# A nanobody against the helical surface of RcdA

One arginine stands out on the target, the regulator of CtrA degradation RcdA from Sphingomonadales. It projects from a helix and hydrogen-bonds to the backbone of the starting nanobody's CDR3 loop. None of these binders has been made or assayed, so all structures and binding effects are predictions.

Target sequence: MKSSVSLDRSLHRRLVDGLYIEAMVMADEARSYFDAPETQDFGADDPLRRVAFACESLKVTTRLMHVIAWLLSQRAWQRGEIADAELADEKHRLGHAAPTDAAVSEGFPFSIRALVEGSQELYDRVARLQDRLDRMMRLPAPGEDNPAHALMNRLSSAF

Starting binder: EVQLVESGGGVVQPGGSLRLSCAASGFTFSDFTMYWYRQAAGIERELIASISPSGTTFYVDSVKGRFTISRDNSENTMYLQMNSLRAEDTGLYYCAAFGLPDGGSDRIYEYWGQGTLVTVSS

Structure prediction before any mutation:
């Protein structure tokens, strides 16, 4: 038996909890790999590779921090600790994180490349979930949006 | 058509072992985090373990060290090795796949198996 169902509060809770678990485990793995002795030796004889590794490690950390912060807000909202209106505050929105160019990550050891790619995929999934939730909340909201105004707002935000 | 089919359940004595399997078809198995849930009589299903597309695992405290989740993406199959079984492990075990898979779609998917029964006799 299986079903494809529309999003409801129970599915939202399970989805947020699953993503939170994934983010926390990945963050623990990142901490372990970046502190590991064999990782500390990566690029020891090539300063440019050392700098690139440090930059990409920071990007991974930033993605995971923003994802975890967003998921914590969602979990607090589910528990009634954050009101519906408060969830729109900027501090509860997914923070921006720089992507990694695939060409840059191809030069890293497999375990680090897996973290770079995995954190990027997780961040992108969370961003899509936020967008989905925004559309769902706007559909039942009393506010109406003129389609021309919505299009102009999107064009304005692209600059 | 999407199918998740659990197998490997049965009756064991306390301290025994079982290996559960979940065969998946009809979707891109390798894109999904897979889950094992357990339902004892009279209570809600509870998450017990998960495994991400990259192989990252999670376990709830009550099964850590006793259960091992794994996946074989080439066979579209997830496994749960259960050791040191206890009476409180008795229940119906479900595999599940849900979430947003990779790619541009913002669709949310939820698939469940029918479950396989595990009974640990006291």
């Amino acid at each position: 038996m299986k079903s494809s169902v529309s999003l409801d509060r129970s599915l939202h809770r399970r989805l947020v909890d699953g993503l939170y678990i994934e983010a926390m485990v990945m963050a623990d793995e990142a901490r372990s790999y970046f502190d590991a002795p064999e990782t500390q030796d990566f690029g020891a004889d090539d300063p440019l590779r050392r700098v690139a590794f440090a930059c990409e490690s920071l990007k991974v950390t930033t993605r995971l921090m923003h994802v975890i912060a967003w998921l914590l807000s969602q979990r607090a909202w589910q528990r009634g600790e954050i009101a519906d209106a408060e969830l729109a505050d900027e501090k509860h929105r997914l923070g921006h994180a720089a992507p990694t160019d695939a060409a840059v990550s191809e030069g890293f050891p497999f375990s680090i490349r897996a973290l770079v790619e995995g954190s990027q995929e997780l961040y992108d999934r969370v961003a899509r979930l936020q967008d989905r939730l925004d559309r769902m909340m706007r559909l039942p909201a009393p506010g109406e949006d003129n389609p021309a105004h919505a299009l102009m707002n999107r064009l304005s935000s692209a600059f | 058509e999407v199918q998740l089919v659990e197998s490997g359940g049965g009756v064991v004595q306390p301290g025994g072992s079982l290996r559960l399997s979940c065969a998946a078809s009809g979707f891109t198995f390798s894109d999904f985090t897979m889950y094992w849930y357990r339902q004892a009589a009279g209570i809600e299903r509870e998450l017990i373990a998960s495994i991400s597309p990259s192989g990252t695992t999670f376990y709830v405290d009550s099964v850590k060290g006793r259960f091992t989740i794994s996946r074989d993406n080439s066979e579209n199959t997830m496994y749960l090795q259960m050791n040191s079984l206890r009476a409180e492990d008795t229940g119906l075990y479900y595999c599940a796949a849900f979430g947003l898979p990779d790619g541009g779609s913002d669709r949310i998917y939820e698939y469940w198996g029918q479950g396989t029964l595990v009974t640990v006799s006291s």

Numbering runs sequentially along each chain and follows no antibody scheme. The arginine is target Arg128, and the surrounding site mixes charged side chains with nonpolar ones such as Leu11, Leu15, Val25 and Leu129. Each trial makes replacements in the running best, initially the starting binder, and is compared with it.

## Trial 1: F58V

Binder Phe58, in CDR2, rests against target Ile21. Replacing it with valine is predicted to be helpful, and the variant becomes the running best.

Val58 lies against target Glu22 and Val25. Elsewhere, binder Ser52 gains a hydrogen bond to target Glu121, while binder Ile108 loses contact with target Leu11 and Leu15. The smaller side chain may let CDR2 settle more closely on the helices.

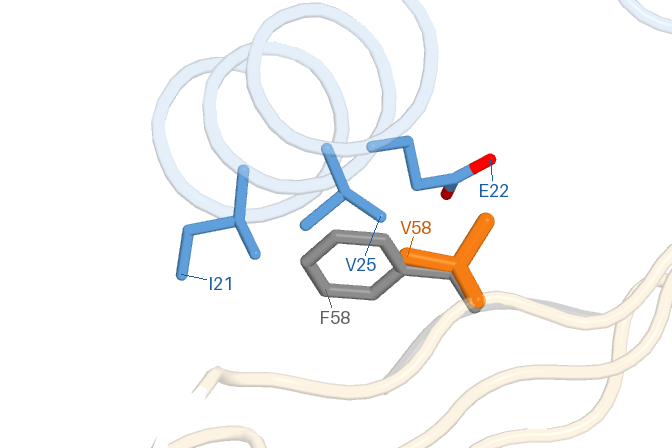
F58V beside target Ile21, Glu22 and Val25, with the old side chain in gray, the new one in orange and target residues in blue. In every panel, a dashed line is a polar contact in that particular model; the text goes by what most predictions agree on, which may be fewer bonds.

## Trial 2: E110Y

In the binder's CDR3, Glu110 touches target Leu11 and forms a salt bridge with target Arg14. Tyrosine here is expected to hurt badly.

No reliable bound arrangement emerges, so there are no new contacts to read. A neutral ring cannot supply the charge that paired with the arginine, which is a plausible cause.

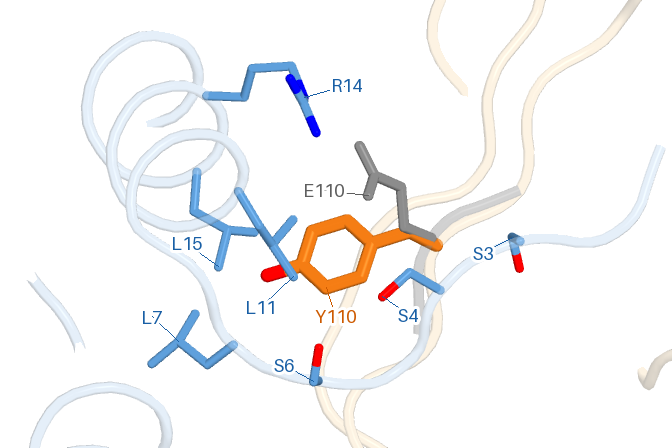
E110Y overlaid on the earlier pose, near target Leu7, Leu11, Arg14 and Leu15.

## Trial 3: P101R

Pro101 of CDR3 only grazes target Arg128 in the running best. The arginine variant is a far poorer predicted binder.

Its position on the target is uncertain. Proline restricts the backbone and may hold the loop in shape, while arginine adds positive charge near an already basic helix. Either could matter.

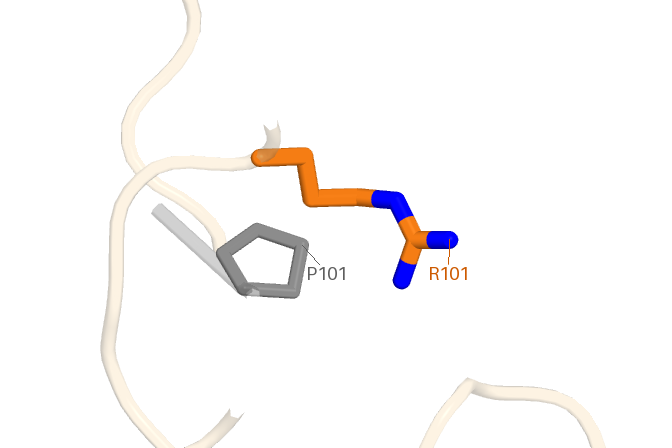
P101R, with no target residue near enough to be drawn.

## Trial 4: P101D and Y109M

Both replacements fall in CDR3, where Pro101 brushes target Arg128 and Tyr109 has no lasting target contact. Together they are predicted to destabilize the complex greatly.

The variant cannot be placed with confidence. Designs with either charge at position 101 have now fared poorly, consistent with a need for proline's shape, although Y109M may contribute here.

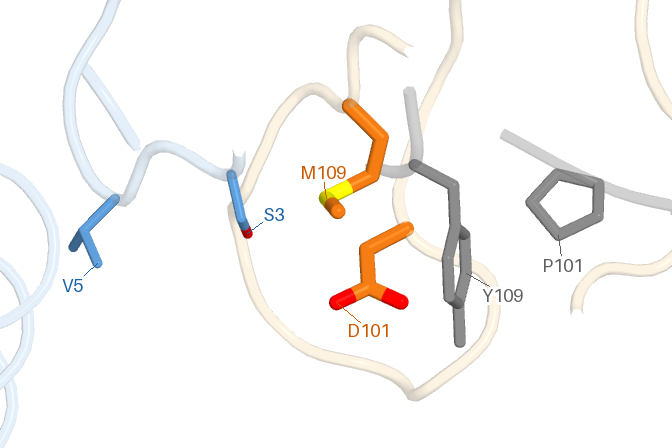
P101D and Y109M, shown with target Ser3 and Val5.

## Trial 5: Y59D

Tyr59 in CDR2 makes glancing contact with target Val25. The predicted effect of aspartate is negative.

Asp59 finds no steady partner, and a salt bridge between binder Asp102 and target Arg128 disappears. The local contacts explain little, though the ring may help support the binder's own structure.

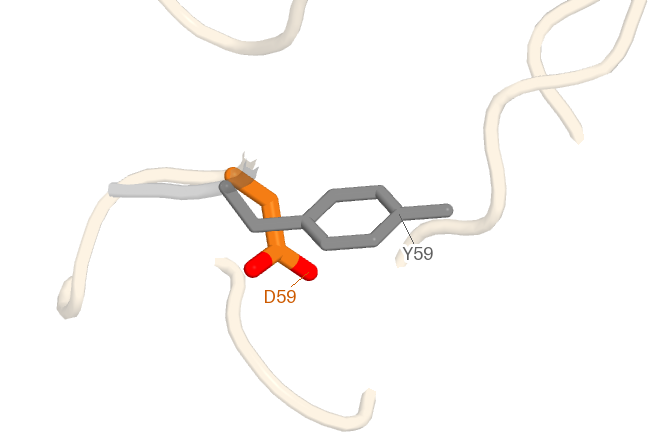
Y59D with the old binder overlaid on the new pose and no target residue within drawing range.

## Trial 6: S50N and D106Y

Ser50 of CDR2 just reaches target Glu22. Asp106 of CDR3 lies against target Arg132, makes a backbone hydrogen bond to it, and forms a salt bridge with target Arg135. The double replacement is predicted to be very harmful.

There is no dependable model of this complex. Losing the salt bridge is a reasonable suspect, but this trial cannot separate the two replacements.

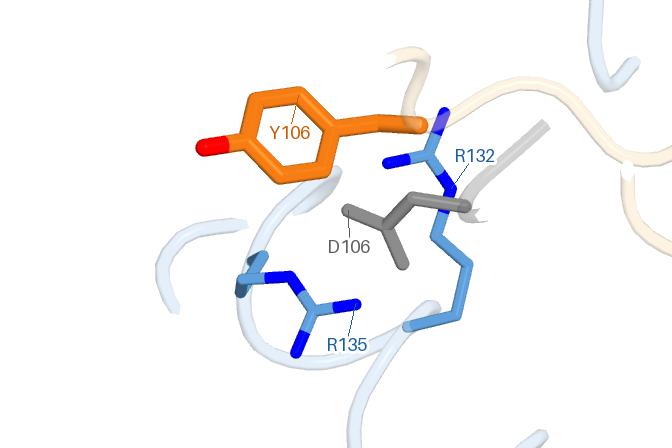
D106Y superimposed on the earlier pose, beside target Arg132 and Arg135.

## Trial 7: S54G and F98Y

Ser54 in CDR2 hydrogen-bonds to target Glu121, and Phe98 in CDR3 sits against target Arg14 and Leu15. This pair is predicted to stabilize the complex, and both replacements join F58V in the running best.

Gly54 keeps only faint contact with Glu121, and Tyr98 retains the packing on Leu15. Binder Tyr35, in CDR1, gains hydrogen bonds to target Glu22 and Arg125. These may outweigh what is lost, though neither replacement can be credited alone.

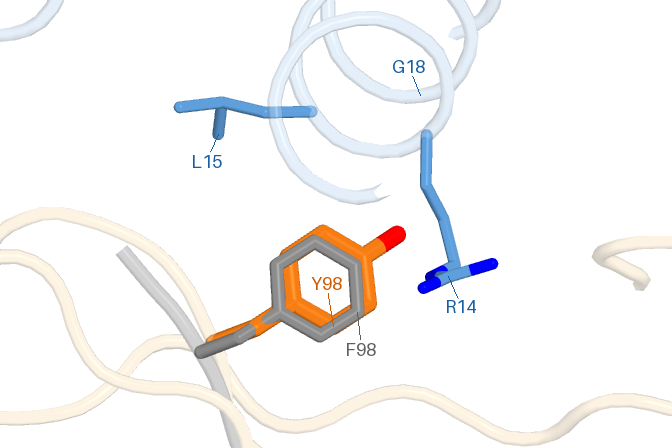
F98Y with target Arg14, Leu15 and Gly18.

## Trial 8: S52P and Y59F

Within CDR2, Ser52 hydrogen-bonds to target Glu121 and Tyr59 skims target Val25. The predicted effect of replacing both is strongly negative.

No trustworthy binding geometry results. Proline removes the serine hydroxyl and constrains the backbone, making it the likelier cause on chemical grounds, but Y59F is not cleared.

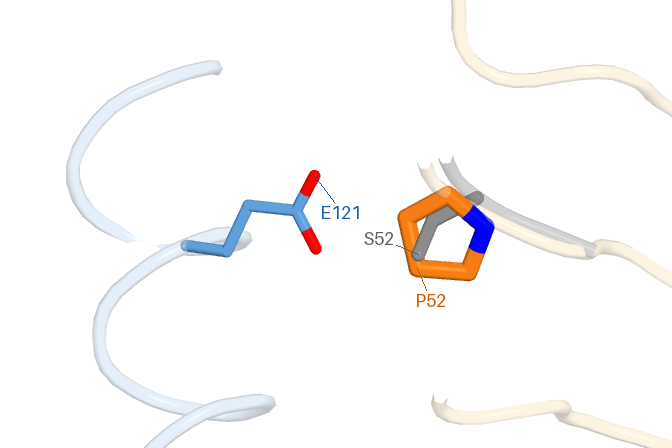
S52P next to target Glu121.

## Trial 9: S52T and D106R

Binder Ser52 bonds to target Glu121, while binder Asp106 engages target Arg132 and Arg135. Threonine and arginine in their places give a much poorer predicted binder.

The new contacts cannot be assigned. Arginine would put a positive charge beside the target's arginines, and threonine's methyl group might crowd CDR2. Their shares of the loss are unknown.

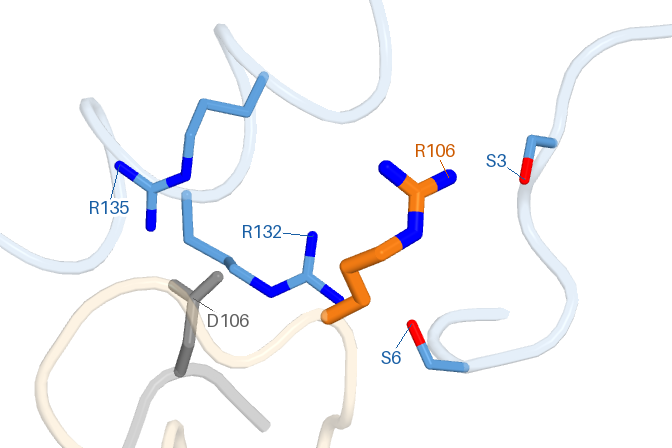
D106R laid over the earlier pose, with target Ser3, Ser6, Arg132 and Arg135.

## Trial 10: S50T

Binder Ser50 is in light contact with target Glu22. Threonine, which adds a methyl group, is expected to hurt.

Thr50 presses more fully on Glu22, but binder Tyr35 loses its hydrogen bond to that same glutamate. The added bulk seems to displace a more useful polar interaction.

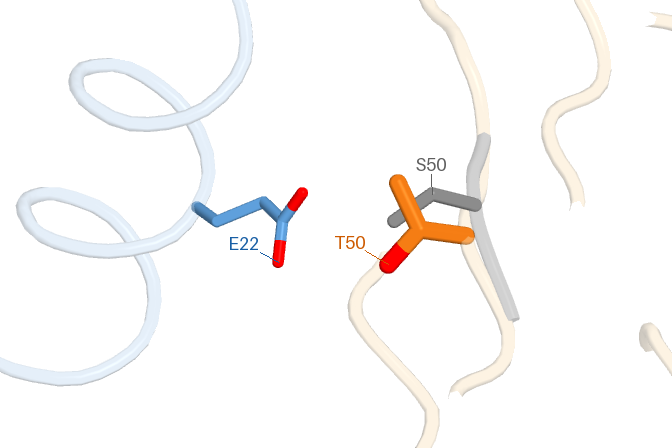
S50T alongside target Glu22.

## Trial 11: D106Y

Here tyrosine alone replaces binder Asp106, with its backbone hydrogen bond to target Arg132 and salt bridge to target Arg135. The change is predicted to destabilize the complex severely.

The variant has no well-defined placement. D106Y therefore does damage without S50N, its companion in trial 6, through either lost charge or added bulk, it appears.

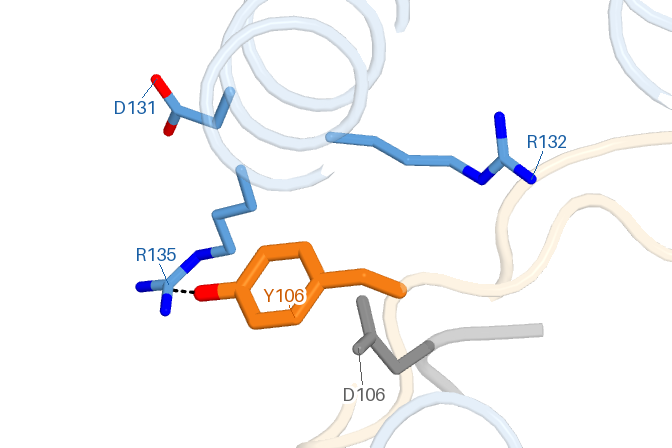
D106Y near target Asp131, Arg132 and Arg135.

## Trial 12: D106K

The same binder aspartate, facing target Arg132 and Arg135, now becomes lysine. This is predicted to be highly harmful.

Again the bound structure is unresolved. Tyrosine, arginine and lysine are all larger than aspartate and lack its negative charge, which suggests that a short acidic side chain suits this spot.

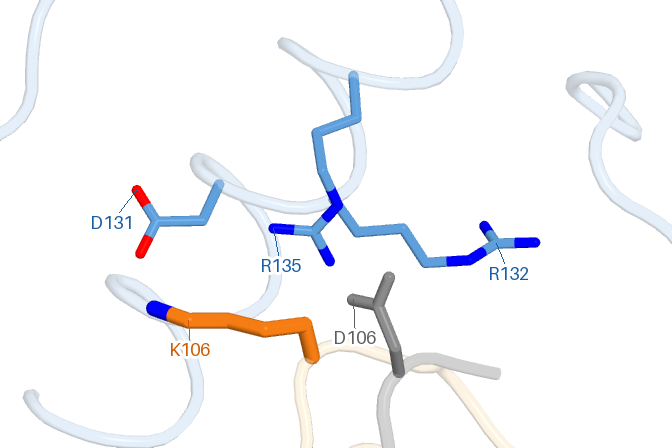
D106K with target Asp131, Arg132 and Arg135.

## Trial 13: Y98E and I108Y

In CDR3, Tyr98 leans on target Leu15, and Ile108 nestles against target Leu7, Leu11 and Arg132. The combination is expected to hurt a great deal.

No convincing complex is obtained. Glutamate would place a charge against a leucine, and tyrosine may be too large for the isoleucine's space. Either or both could be responsible.

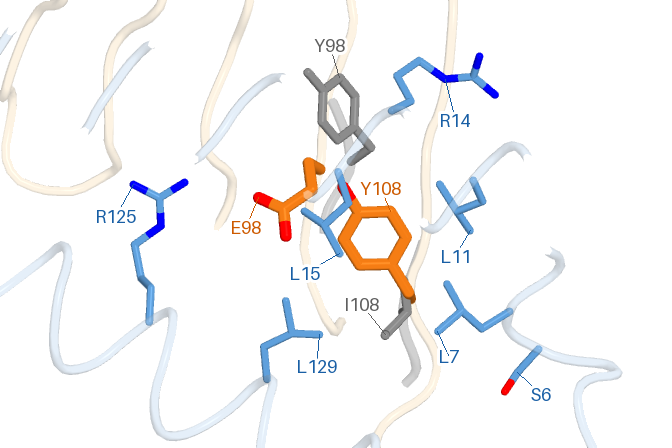
Y98E and I108Y overlaid on the earlier pose, among target residues including Leu7, Leu11, Leu15 and Leu129.

## Trial 14: I108V

Valine trims one carbon from binder Ile108, which touches target Leu7, Leu11 and Arg132. The result is a poorer predicted binder.

Val108 keeps Leu11 and Arg132 but no longer reaches Leu7, and binder Tyr35 loses its hydrogen bond to target Arg125. A new salt bridge from framework Lys64 to target Glu29 apparently fails to compensate. The position probably benefits from isoleucine's reach.

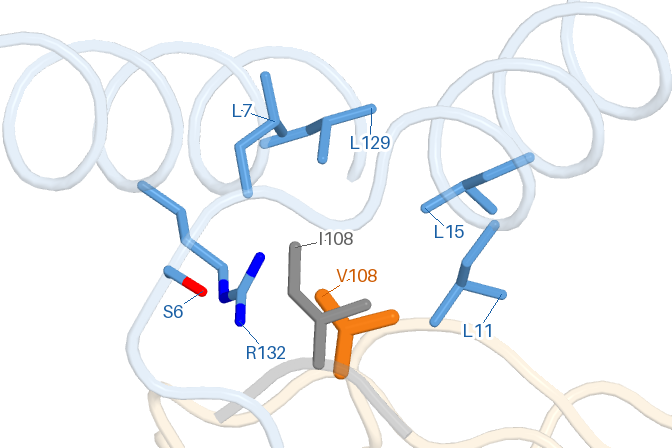
I108V amid target Leu7, Leu11, Leu15, Leu129 and Arg132.

## Trial 15: Y109H

Binder Tyr109 has no persistent contact with the target. Histidine in its place is predicted to be harmful.

His109 brushes target Leu11, and binder Lys64 again pairs with target Glu29. These contacts do not explain the loss; the tyrosine may help organize CDR3.

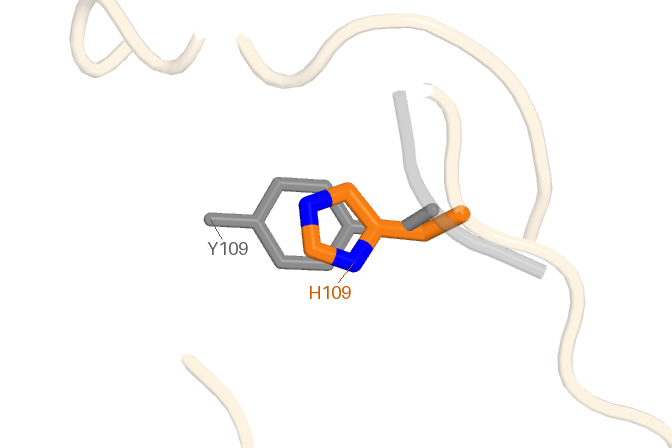
Y109H, with no target residue close enough to show.

## Trial 16: Y98I

Binder Tyr98 rests on target Leu15. Isoleucine is expected to help, and it is carried into the running best.

Ile98 keeps that contact, binder Ile108 gains packing against target Leu129, and binder Lys64 bridges to target Glu29. That bridge also appears in poorer variants, so it is unlikely to be the whole reason. A compact aliphatic side chain may fit beside the leucine better than a ring does.

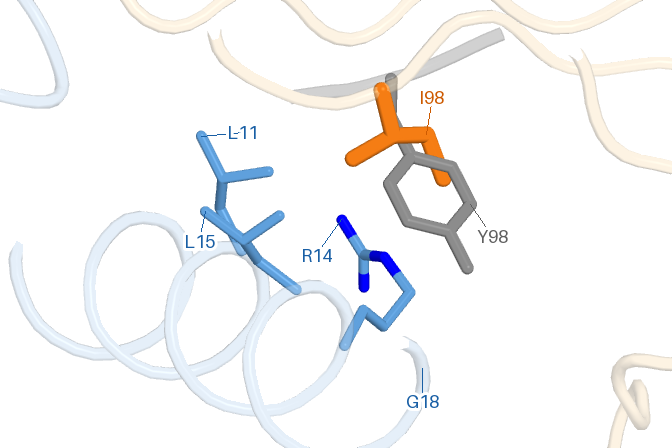
Y98I beside target Leu11, Arg14, Leu15 and Gly18.

## Trial 17: L100N and R107K

Leu100 in CDR3 lies against target Arg128 and Leu129, while Arg107 in the same loop has no stable target partner. The predicted effect of the pair is large and negative, leaving the running best unchanged.

The binder's placement becomes unreliable. Polar asparagine would be a poor substitute in leucine's nonpolar contact, although a contribution from R107K cannot be excluded.

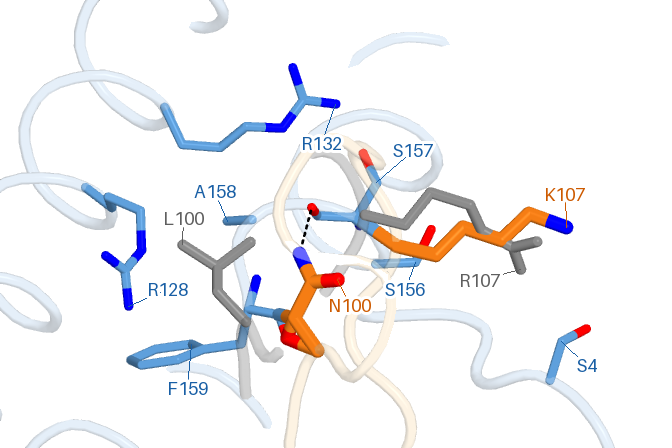
L100N and R107K, with target residues including Arg128, Arg132 and Phe159.

## The resulting design

The overall best is the design from trial 16, which differs from the start by S54G, F58V and F98I. It is a far better predicted binder than the start, and its interface is modelled with confidence.

Final binder: EVQLVESGGGVVQPGGSLRLSCAASGFTFSDFTMYWYRQAAGIERELIASISPGGTTVYVDSVKGRFTISRDNSENTMYLQMNSLRAEDTGLYYCAAIGLPDGGSDRIYEYWGQGTLVTVSS

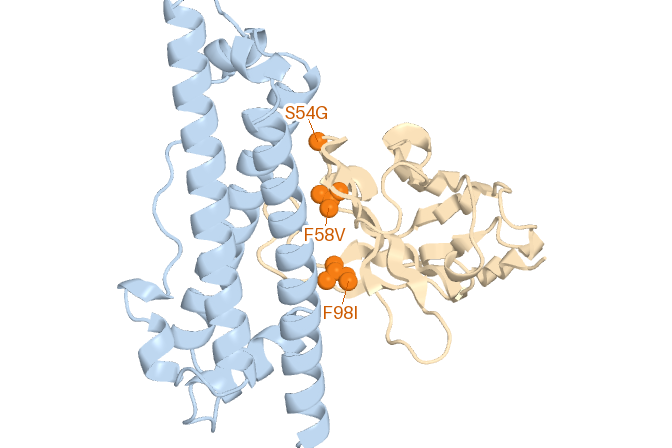
The whole final complex, with the target in pale blue, the binder in pale orange and side chains that differ from the start as orange spheres.

## What this target wants from a binder

The predictions favor aliphatic side chains against the target's nonpolar patches. In the final model, binder Ile98 meets target Leu15, binder Leu100 and Ile108 meet target Leu129, and binder Val58 meets target Val25. Framework Leu47 covers target Gly18 and Ile21. Size appears to matter locally, with valine preferred to phenylalanine at 58 but isoleucine preferred to valine at 108.

Near the target's arginines, the predictions favor keeping CDR3's acidic residues at 106 and 110 and its proline. Binder Glu110 pairs with target Arg14, and the backbone of binder Pro101 bonds to target Arg128. Binder Asp106 lies against target Arg132, although its earlier salt bridge to target Arg135 is not seen in the final model.

The target's glutamates take polar partners. Binder Tyr35 and Ser50 hydrogen-bond to target Glu22, binder Ser52 and Thr56 do so to target Glu121, and binder Lys64 pairs with target Glu29.

On the binder, the predictions argue against tyrosine or a positive charge at 106, tyrosine at 110, arginine at 101 and extra bulk at 50. They also favor keeping Tyr59 and Tyr109, even though these make little or no contact with the target.